Tuning a minibinder against a phosphohistidine phosphatase

A tryptophan on a loop, offering a broad aromatic face among many charged neighbours, was the most distinctive residue of the binding site. It belonged to the target, a phosphohistidine phosphatase from Gammaproteobacteria, represented by a sequence that may be one domain of the protein: MKTLYLLRHAKSDWNDDQLTDADRPITKRGKRDCQLVAAELQRSGRRFKYVYCSTAKRAQETLKRFQGDSDVFDDAEIIHENAVYTFEAAKLLAWLKELPQSQDSAVVIGHNPALAELANYLYDGKLGHVGTCTFMELEINIEYWDQLRADSAKLTDIIRPKQFR

The starting design was a helical minibinder of 82 residues: MVDLSKLTEKERIDYYSKETRKAKKLVKKAVKEYYKENGLEFNESAAEMYDDLLLDLGFESFIIKGQVSVEEAVDFALSAIF

Backbone model:
């Protein structure tokens, strides 16, 4: 059994056209959404062991807000992973298949459309849209990460910030 | 249109970023014009709501992939609200 947690970074700021994509920060709304989702994860008693965070600034800031607003990552090994900085589900899936087999779970803090398309590829139902700062829990009946395949996951939880606004 | 398989990862990121900015500008402009034509107030809260709805629906990725036109995305966003 593997458990995959997907977190789309919080709402990012598009107002400064001079910033590279990598350097765009999160907005004030994004910071508040982080607080709401992080609080719910903490209230549910979640403690994560491995976190792979995109190297994009907006993902790094999302991680920092979750660390400041909750204890959910206090025991986690945090890995800043450039391979997670991708908009392509196929690249993200290929990288997931190479995760250490000793890890039974992973949190991925990444980007759309890669996250949404990956989640819809793995989950056998209809997920719909994946907004900013959406957390998804996928339970996958596999022994090894390289066994990830279409329709192999159950969506056991989804937390959207608009549920708490 | 653009063959993404011939681009480096950095070039793909830049392409997605540029197309997202273009799509956001066009959709926002069309929604603002709709509000104005119908006597609706397009304040900062309304603008954020539409922006979040369109991004949360993922229409920028559909537009980039040529699966949905900007016009179709605008029509969908307006019909989803009204």
């Amino acid at each position: 059994m593997k458990t995959l947690y997907l977190l789309r970074h919080a709402k990012s700021d598009w107002n400064d056209d001079q910033l590279t994509d990598a350097d765009r920060p999160i907005t004030k709304r994004g910071k508040r959404d982080c607080q709401l989702v992080a609080a719910e994860l903490q209230r549910s008693g979640r403690r994560f062991k491995y976190v792979y965070c995109s190297t994009a600034k907006r993902a790094q800031e999302t991680l920092k807000r979750f660390q400041g607003d909750s204890d959910v990552f206090d025991d986690a090994e945090i890995i800043h992973e450039n391979a997670v900085y991708t908009f392509e589900a196929a690249k993200l899936l290929a990288w997931l298949k190479e995760l250490p087999q000793s890890q039974d779970s992973a949190v991925v803090i990444g980007h759309n459309p890669a996250l949404a398309e990956l989640a819809n590829y793995l989950y056998d139902g209809k997920l719909g849209h994946v907004g900013t700062c959406t957390f998804m829990e996928l339970e996958i009946n596999i022994e090894y990460w390289d066994q990830l395949r279409a329709d192999s996951a159950k969506l056991t939880d989804i937390i959207r910030p608009k549920q708490f606004r | 249109m653009v063959d993404l398989s011939k681009l480096t990862e950095k070039e793909r990121i830049d392409y997605y970023s540029k197309e997202t900015r273009k799509a956001k500008k066009l959709v926002k402009k069309a929604v603002k014009e709709y509000y104005k034509e119908n006597g609706l107030e397009f304040n900062e809260s309304a603008a954020e709501m539409y922006d979040d709805l369109l991004l949360d629906l993922g229409f920028e990725s559909f537009i980039i992939k040529g699966q949905v036109s900007v016009e179709e995305a605008v029509d969908f966003a307006l019909s989803a609200i009204f």

All structures and binding effects described here were computed rather than measured, and they may be mistaken.

In the starting model, the binder's helix 1 placed T20, R21 and K24 against that tryptophan, target W14, and set I13 against target D21, Y85 and F87. Helix 2 brought acidic side chains to target K11 and R29, while K65 of helix 3 paired with target E117. Each round introduced one or two mutations into the best binder so far, called the incumbent, and compared the variant with it.

Round 1 tried I13→D + K65→N, and predicted affinity fell sharply. In helix 1, binder I13 had rested against target D21 and the rings of Y85 and F87, and in helix 3, binder K65 had formed a salt bridge with target E117. The variant could not be placed reliably on the target, so its contacts were unknown. Aspartate would put a negative charge beside an acid and a hydrophobic patch, and asparagine lacks the charge needed for a salt bridge. Either could have done the damage. The starting design remained the incumbent.

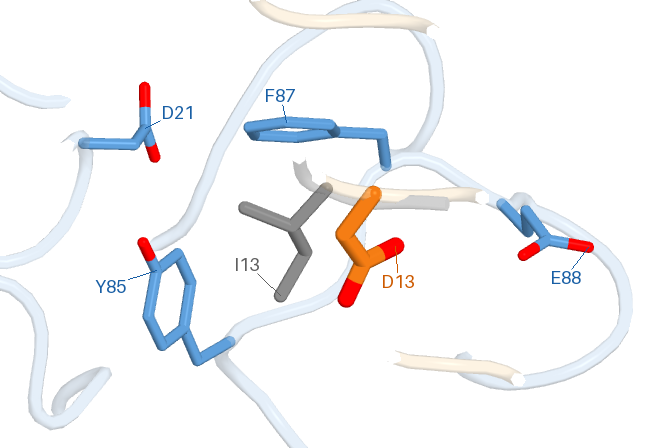
Binder I13→D is shown with the variant laid onto the earlier design's pose, the old side chain in gray, the new one in orange, and target D21, Y85, F87 and E88 in blue. Each close-up shows one of several predicted models, with close polar atoms joined by dashes; the text follows the consensus of the predictions, so the two can differ.

In round 2, S61→I left predicted affinity about where it was. The serine in the binder's helix 3 had only grazed target P113, whereas isoleucine settled against it. A hydrophobic side chain is a reasonable partner for a proline ring, but the added contact brought no evident benefit, and S61 stayed.

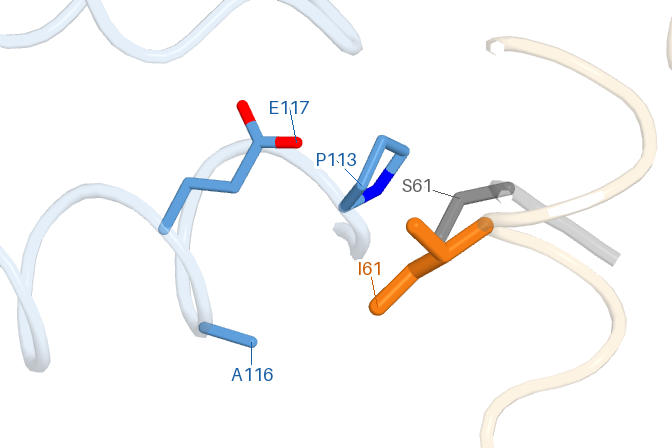
Binder S61→I is shown with target P113, A116 and E117.

Y16→F, in round 3, scored about level with the incumbent. Removing the hydroxyl from this helix 1 residue left its ring only brushing target F87, on which the tyrosine had leaned. Meanwhile binder I64 came into contact with F87, so one contact may have made up for the other. The mutation was not kept.

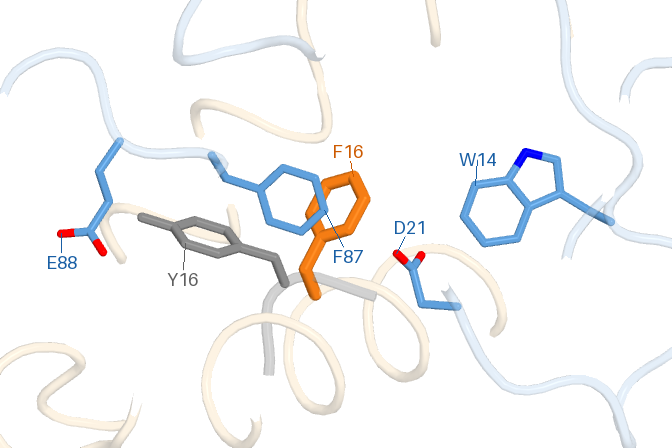
Binder Y16→F appears alongside target W14, D21, F87 and E88.

Round 4 introduced T20→D, and the modelled interaction became much weaker. The threonine in the binder's helix 1 had lain against target W14, and no dependable bound arrangement emerged with aspartate there. A carboxylate is costly to strip of water and gets little in return from the face of an indole ring, which offered a plausible explanation. The incumbent was unchanged.

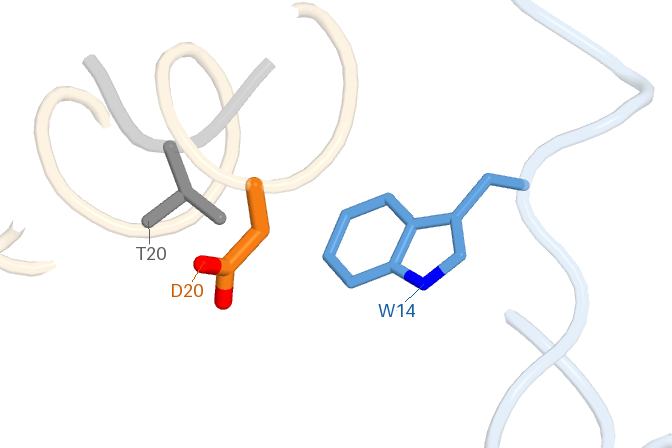
Binder T20→D is drawn with target W14.

With L53→K in round 5, predicted affinity rose. Neither leucine nor lysine at this helix 2 position made a lasting contact with the target, and the differences appeared elsewhere. Binder E9 gained close contact with target T86, binder D14 formed a hydrogen bond to the backbone of target D21, and binder I64 met target F87 as binder Y16 lost its hold on that ring. The mutation may have acted indirectly, by shifting how the helices sat. This variant became the incumbent.

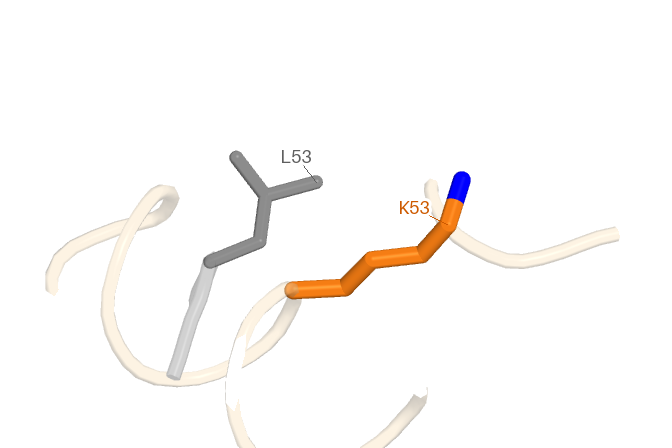
Binder L53→K is shown with no target residue near enough to draw.

Round 6 tested T20→I, which came out ahead in the prediction. Both side chains lay against target W14, so the partner was the same and the difference was probably chemical. Isoleucine keeps the branched shape of threonine but replaces its hydroxyl with hydrocarbon, a better match for an indole ring. The same preference would account for the poor showing of aspartate here. I20 joined K53 in the incumbent.

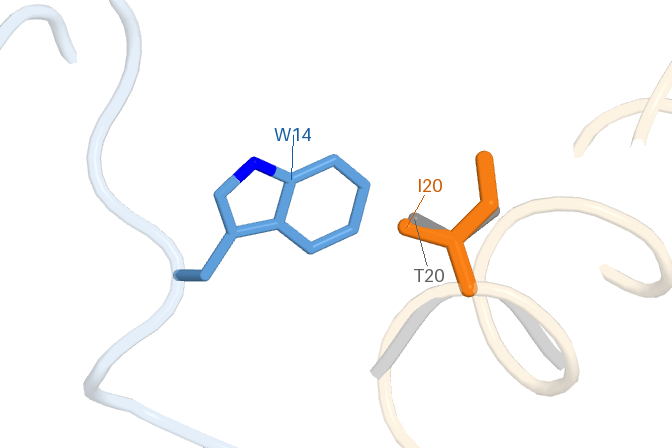
Binder T20→I is seen beside target W14.

In round 7, E9→Y + E48→W scored far below the incumbent. In helix 1, binder Y9 preserved the hydrogen bond to target T86, added one to the backbone of target F87 and leaned on target E88, but it gave up the glutamate's salt bridge with target K91. In helix 2, binder W48 lay against target R29, which E48 had scarcely reached. Elsewhere, binder D52 lost its salt bridge with target K11, and binder E60 no longer rested on target W14. The new aromatic contacts apparently did not repay these losses, although the blame could not be divided between the mutations. Both were discarded.

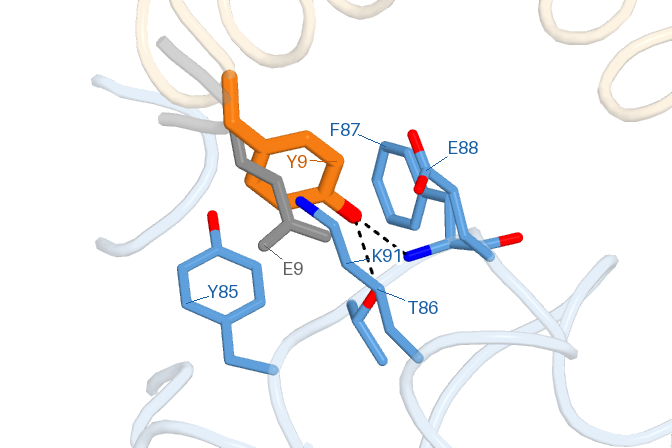
Binder E9→Y is shown among target Y85, T86, F87, E88 and K91.

The mutation in round 8 was K65→Y, and the modelled interaction got weaker. Binder K65 had been resting on target P113 while forming its salt bridge with target E117. Tyrosine made contact with both but could not supply the positive charge. Lysine probably suited this spot because it combines a hydrocarbon stem for the proline with a charged tip for the glutamate, and it was retained.

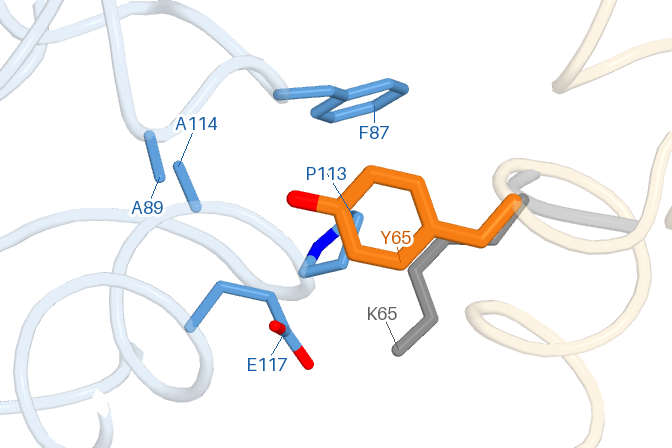
Binder K65→Y is drawn with target F87, A89, P113, A114 and E117.

Round 9 tried K65→P, which came out behind in the prediction. Proline kept no stable contact with the target, giving up both target P113 and the salt bridge to target E117. It also lacks the backbone amide hydrogen that helices use, so it may have disturbed the binder's helix 3. Loss of the charge pair was what this variant shared with the tyrosine one. K65 again stayed.

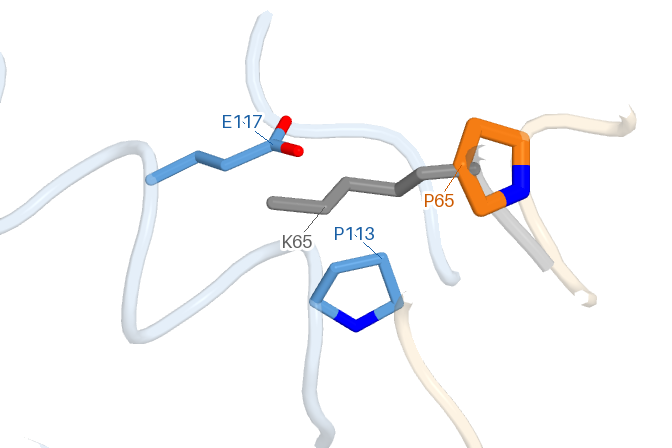
Binder K65→P appears with target P113 and E117.

I20→F + S61→A followed in round 10, and predicted affinity dropped steeply. Binder F20 still touched target W14, while binder A61 skimmed target P113 and lost the serine's faint contact with target N112. Binder K10 gained a contact with target Y85, but binder E60 lost both its hydrogen bond and its close fit to W14, and binder K65 came away from P113. A rigid phenyl ring may have been too bulky for the space beside the tryptophan, though a contribution from the alanine could not be excluded. Neither mutation was carried forward.

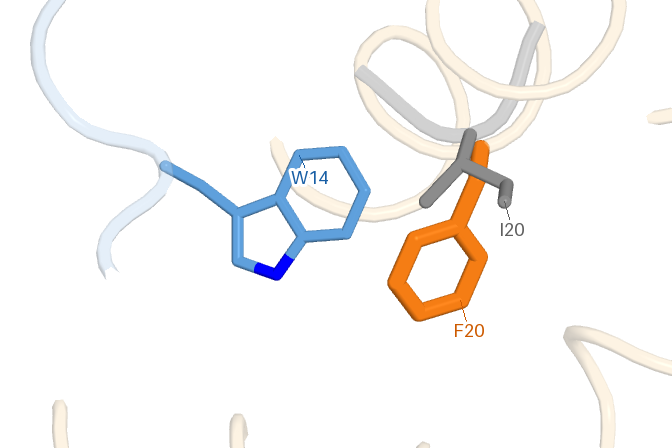
Binder I20→F is shown next to target W14.

Round 11 combined D14→T + K24→Q, and the variant scored below the incumbent. Both positions lay in the binder's helix 1. Threonine did not maintain the aspartate's hydrogen bond to the backbone of target D21, whereas glutamine stayed against target W14 as lysine had. The salt bridge between binder D52 and target K11 also disappeared. These lost polar contacts offered a likely reason, but neither mutation was tested alone, and the pair was dropped.

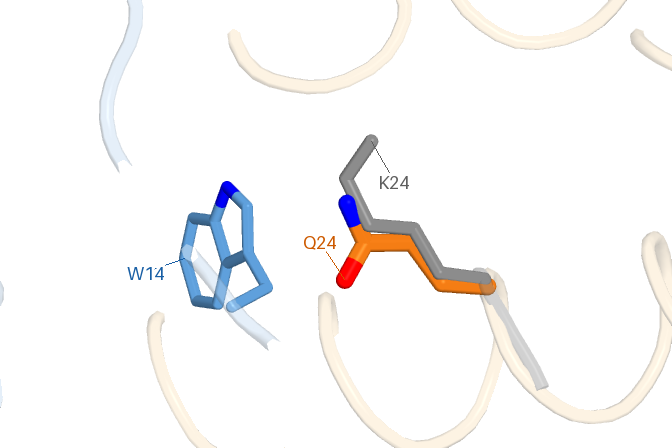
Binder K24→Q is drawn beside target W14.

With E48→F + D56→N in round 12, the modelled interaction became far weaker. Binder F48 rested on target R29, which the glutamate had only grazed. Binder N56 lost the aspartate's salt bridge with target K162 and made just fleeting contact with it and with target H129, and binder D52 again lost its pairing with target K11. Removing acids from helix 2 probably spoiled its match to this basic stretch of the target. As in round 7, an aromatic residue at binder position 48 accompanied a large loss without being isolated as the cause. The incumbent stood.

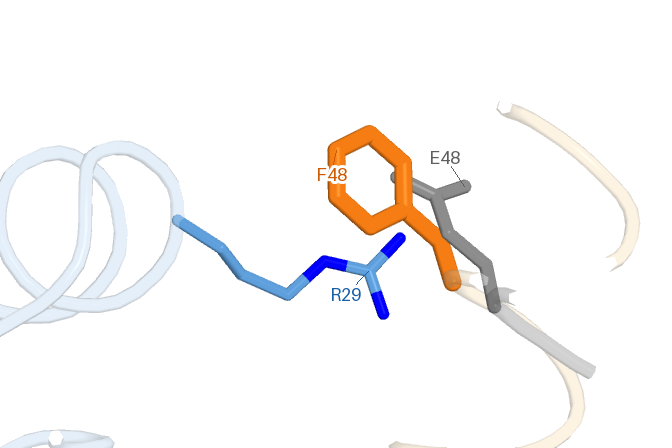
Binder E48→F is seen with target R29.

Round 13 brought L55→N, with essentially no change in predicted affinity. This helix 2 residue kept its backbone hydrogen bond to target H129, a bond that needs no particular side chain. Where leucine had nestled against target T132, asparagine formed a hydrogen bond with it. Threonine has both a methyl and a hydroxyl group, which may explain why either partner served. L55 was kept.

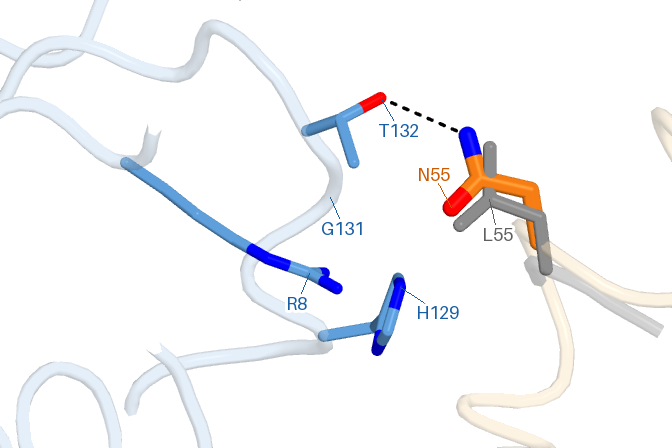
Binder L55→N is shown with target R8, H129, G131 and T132.

In round 14, E19→L + Y50→H scored above the incumbent. Neither binder position, 19 in helix 1 or 50 in helix 2, had a persistent target contact before or after. Elsewhere, binder L55 came to rest on target K11, and binder K65 added close contact with its salt bridge partner, target E117. A small adjustment within the binder was possible, but the contacts did not reveal how the gain arose or which mutation produced it. Both entered the incumbent.

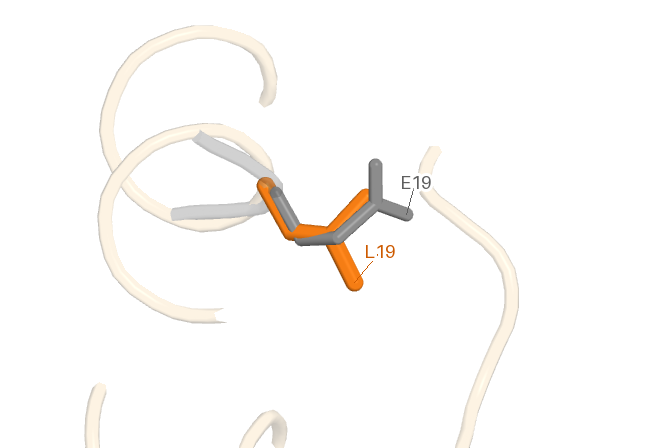
Binder E19→L is shown without target residues, none being close enough to draw.

I13→T was the mutation in round 15, and it came out far behind in the prediction. Binder I13 had spanned target D21, Y85 and F87, whereas threonine held on to F87 alone. The smaller, more polar side chain probably left this patch poorly covered. The result showed that position 13 mattered by itself in the model, and it fitted the loss seen with aspartate in round 1. I13 was retained.

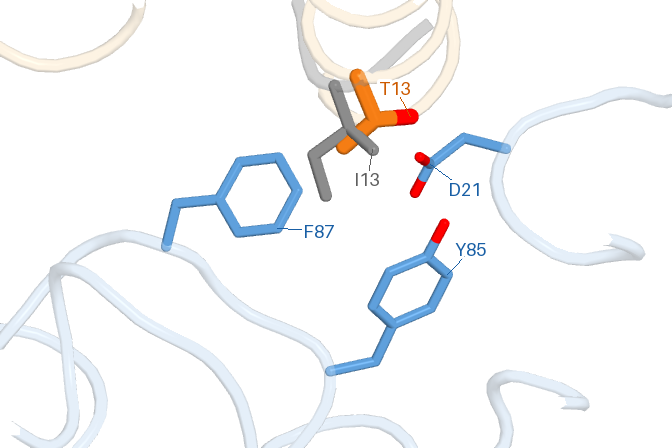
Binder I13→T appears with target D21, Y85 and F87.

Round 16 tested K28→L, and the modelled interaction was about as strong as before. This position in the binder's helix 1 had no regular partner on the target with either side chain, so the added hydrophobic surface apparently had nothing there to cover. The mutation was not adopted.

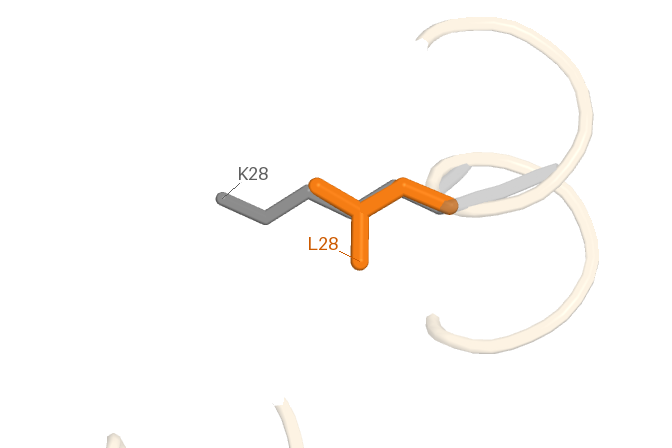
Binder K28→L is shown with no target residue within drawing range.

The best design overall was the incumbent from round 14, carrying E19→L + T20→I + Y50→H + L53→K. It scored far above the starting design, and its interface was predicted with confidence. Its sequence was: MVDLSKLTEKERIDYYSKLIRKAKKLVKKAVKEYYKENGLEFNESAAEMHDDKLLDLGFESFIIKGQVSVEEAVDFALSAIF

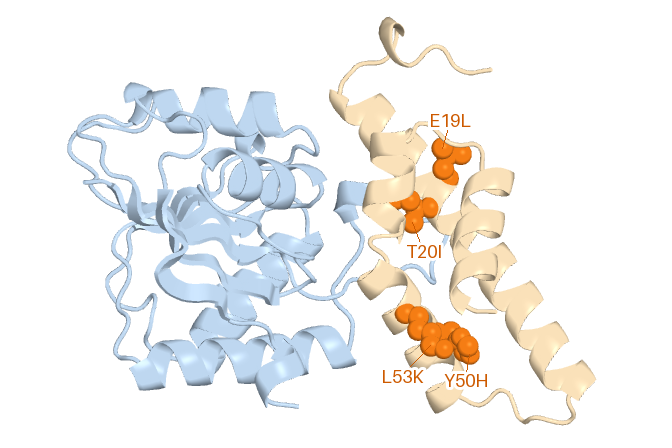
The whole final complex is shown with the target in pale blue, the binder in pale orange and the side chains that differ from the start as orange spheres.

Taken together, the predictions favored a binder with branched hydrophobic side chains facing the target's aromatic loop residues: I13 against target Y85 and F87, and I20 against target W14. In the final model, binder R21, K24 and E60 also met W14, and binder Y16 and I64 shared F87. Polar contacts bordered these patches, with binder D14 and S17 hydrogen bonding to target D21.

The predictions also favored complementary charges. The binder's helix 2 supplied acids, with E48, D51, D52 and D56 serving the target's K11, R29 and K162, while binder E9 and E60 paired with target K91 and R8, respectively. Lysine was preferred at binder position 65, opposite target E117. Binder positions 16, 28, 55 and 61 each tolerated the single mutation tried there, and some gains came from positions with no lasting target contact at all. The changes to avoid, by these predictions, were a small polar residue at 13, an acid at 20 and loss of the lysine at 65. Less certainly, because they came in paired mutations, the same went for an aromatic ring at 20 and for trading the binder's interface acids for neutral or aromatic side chains.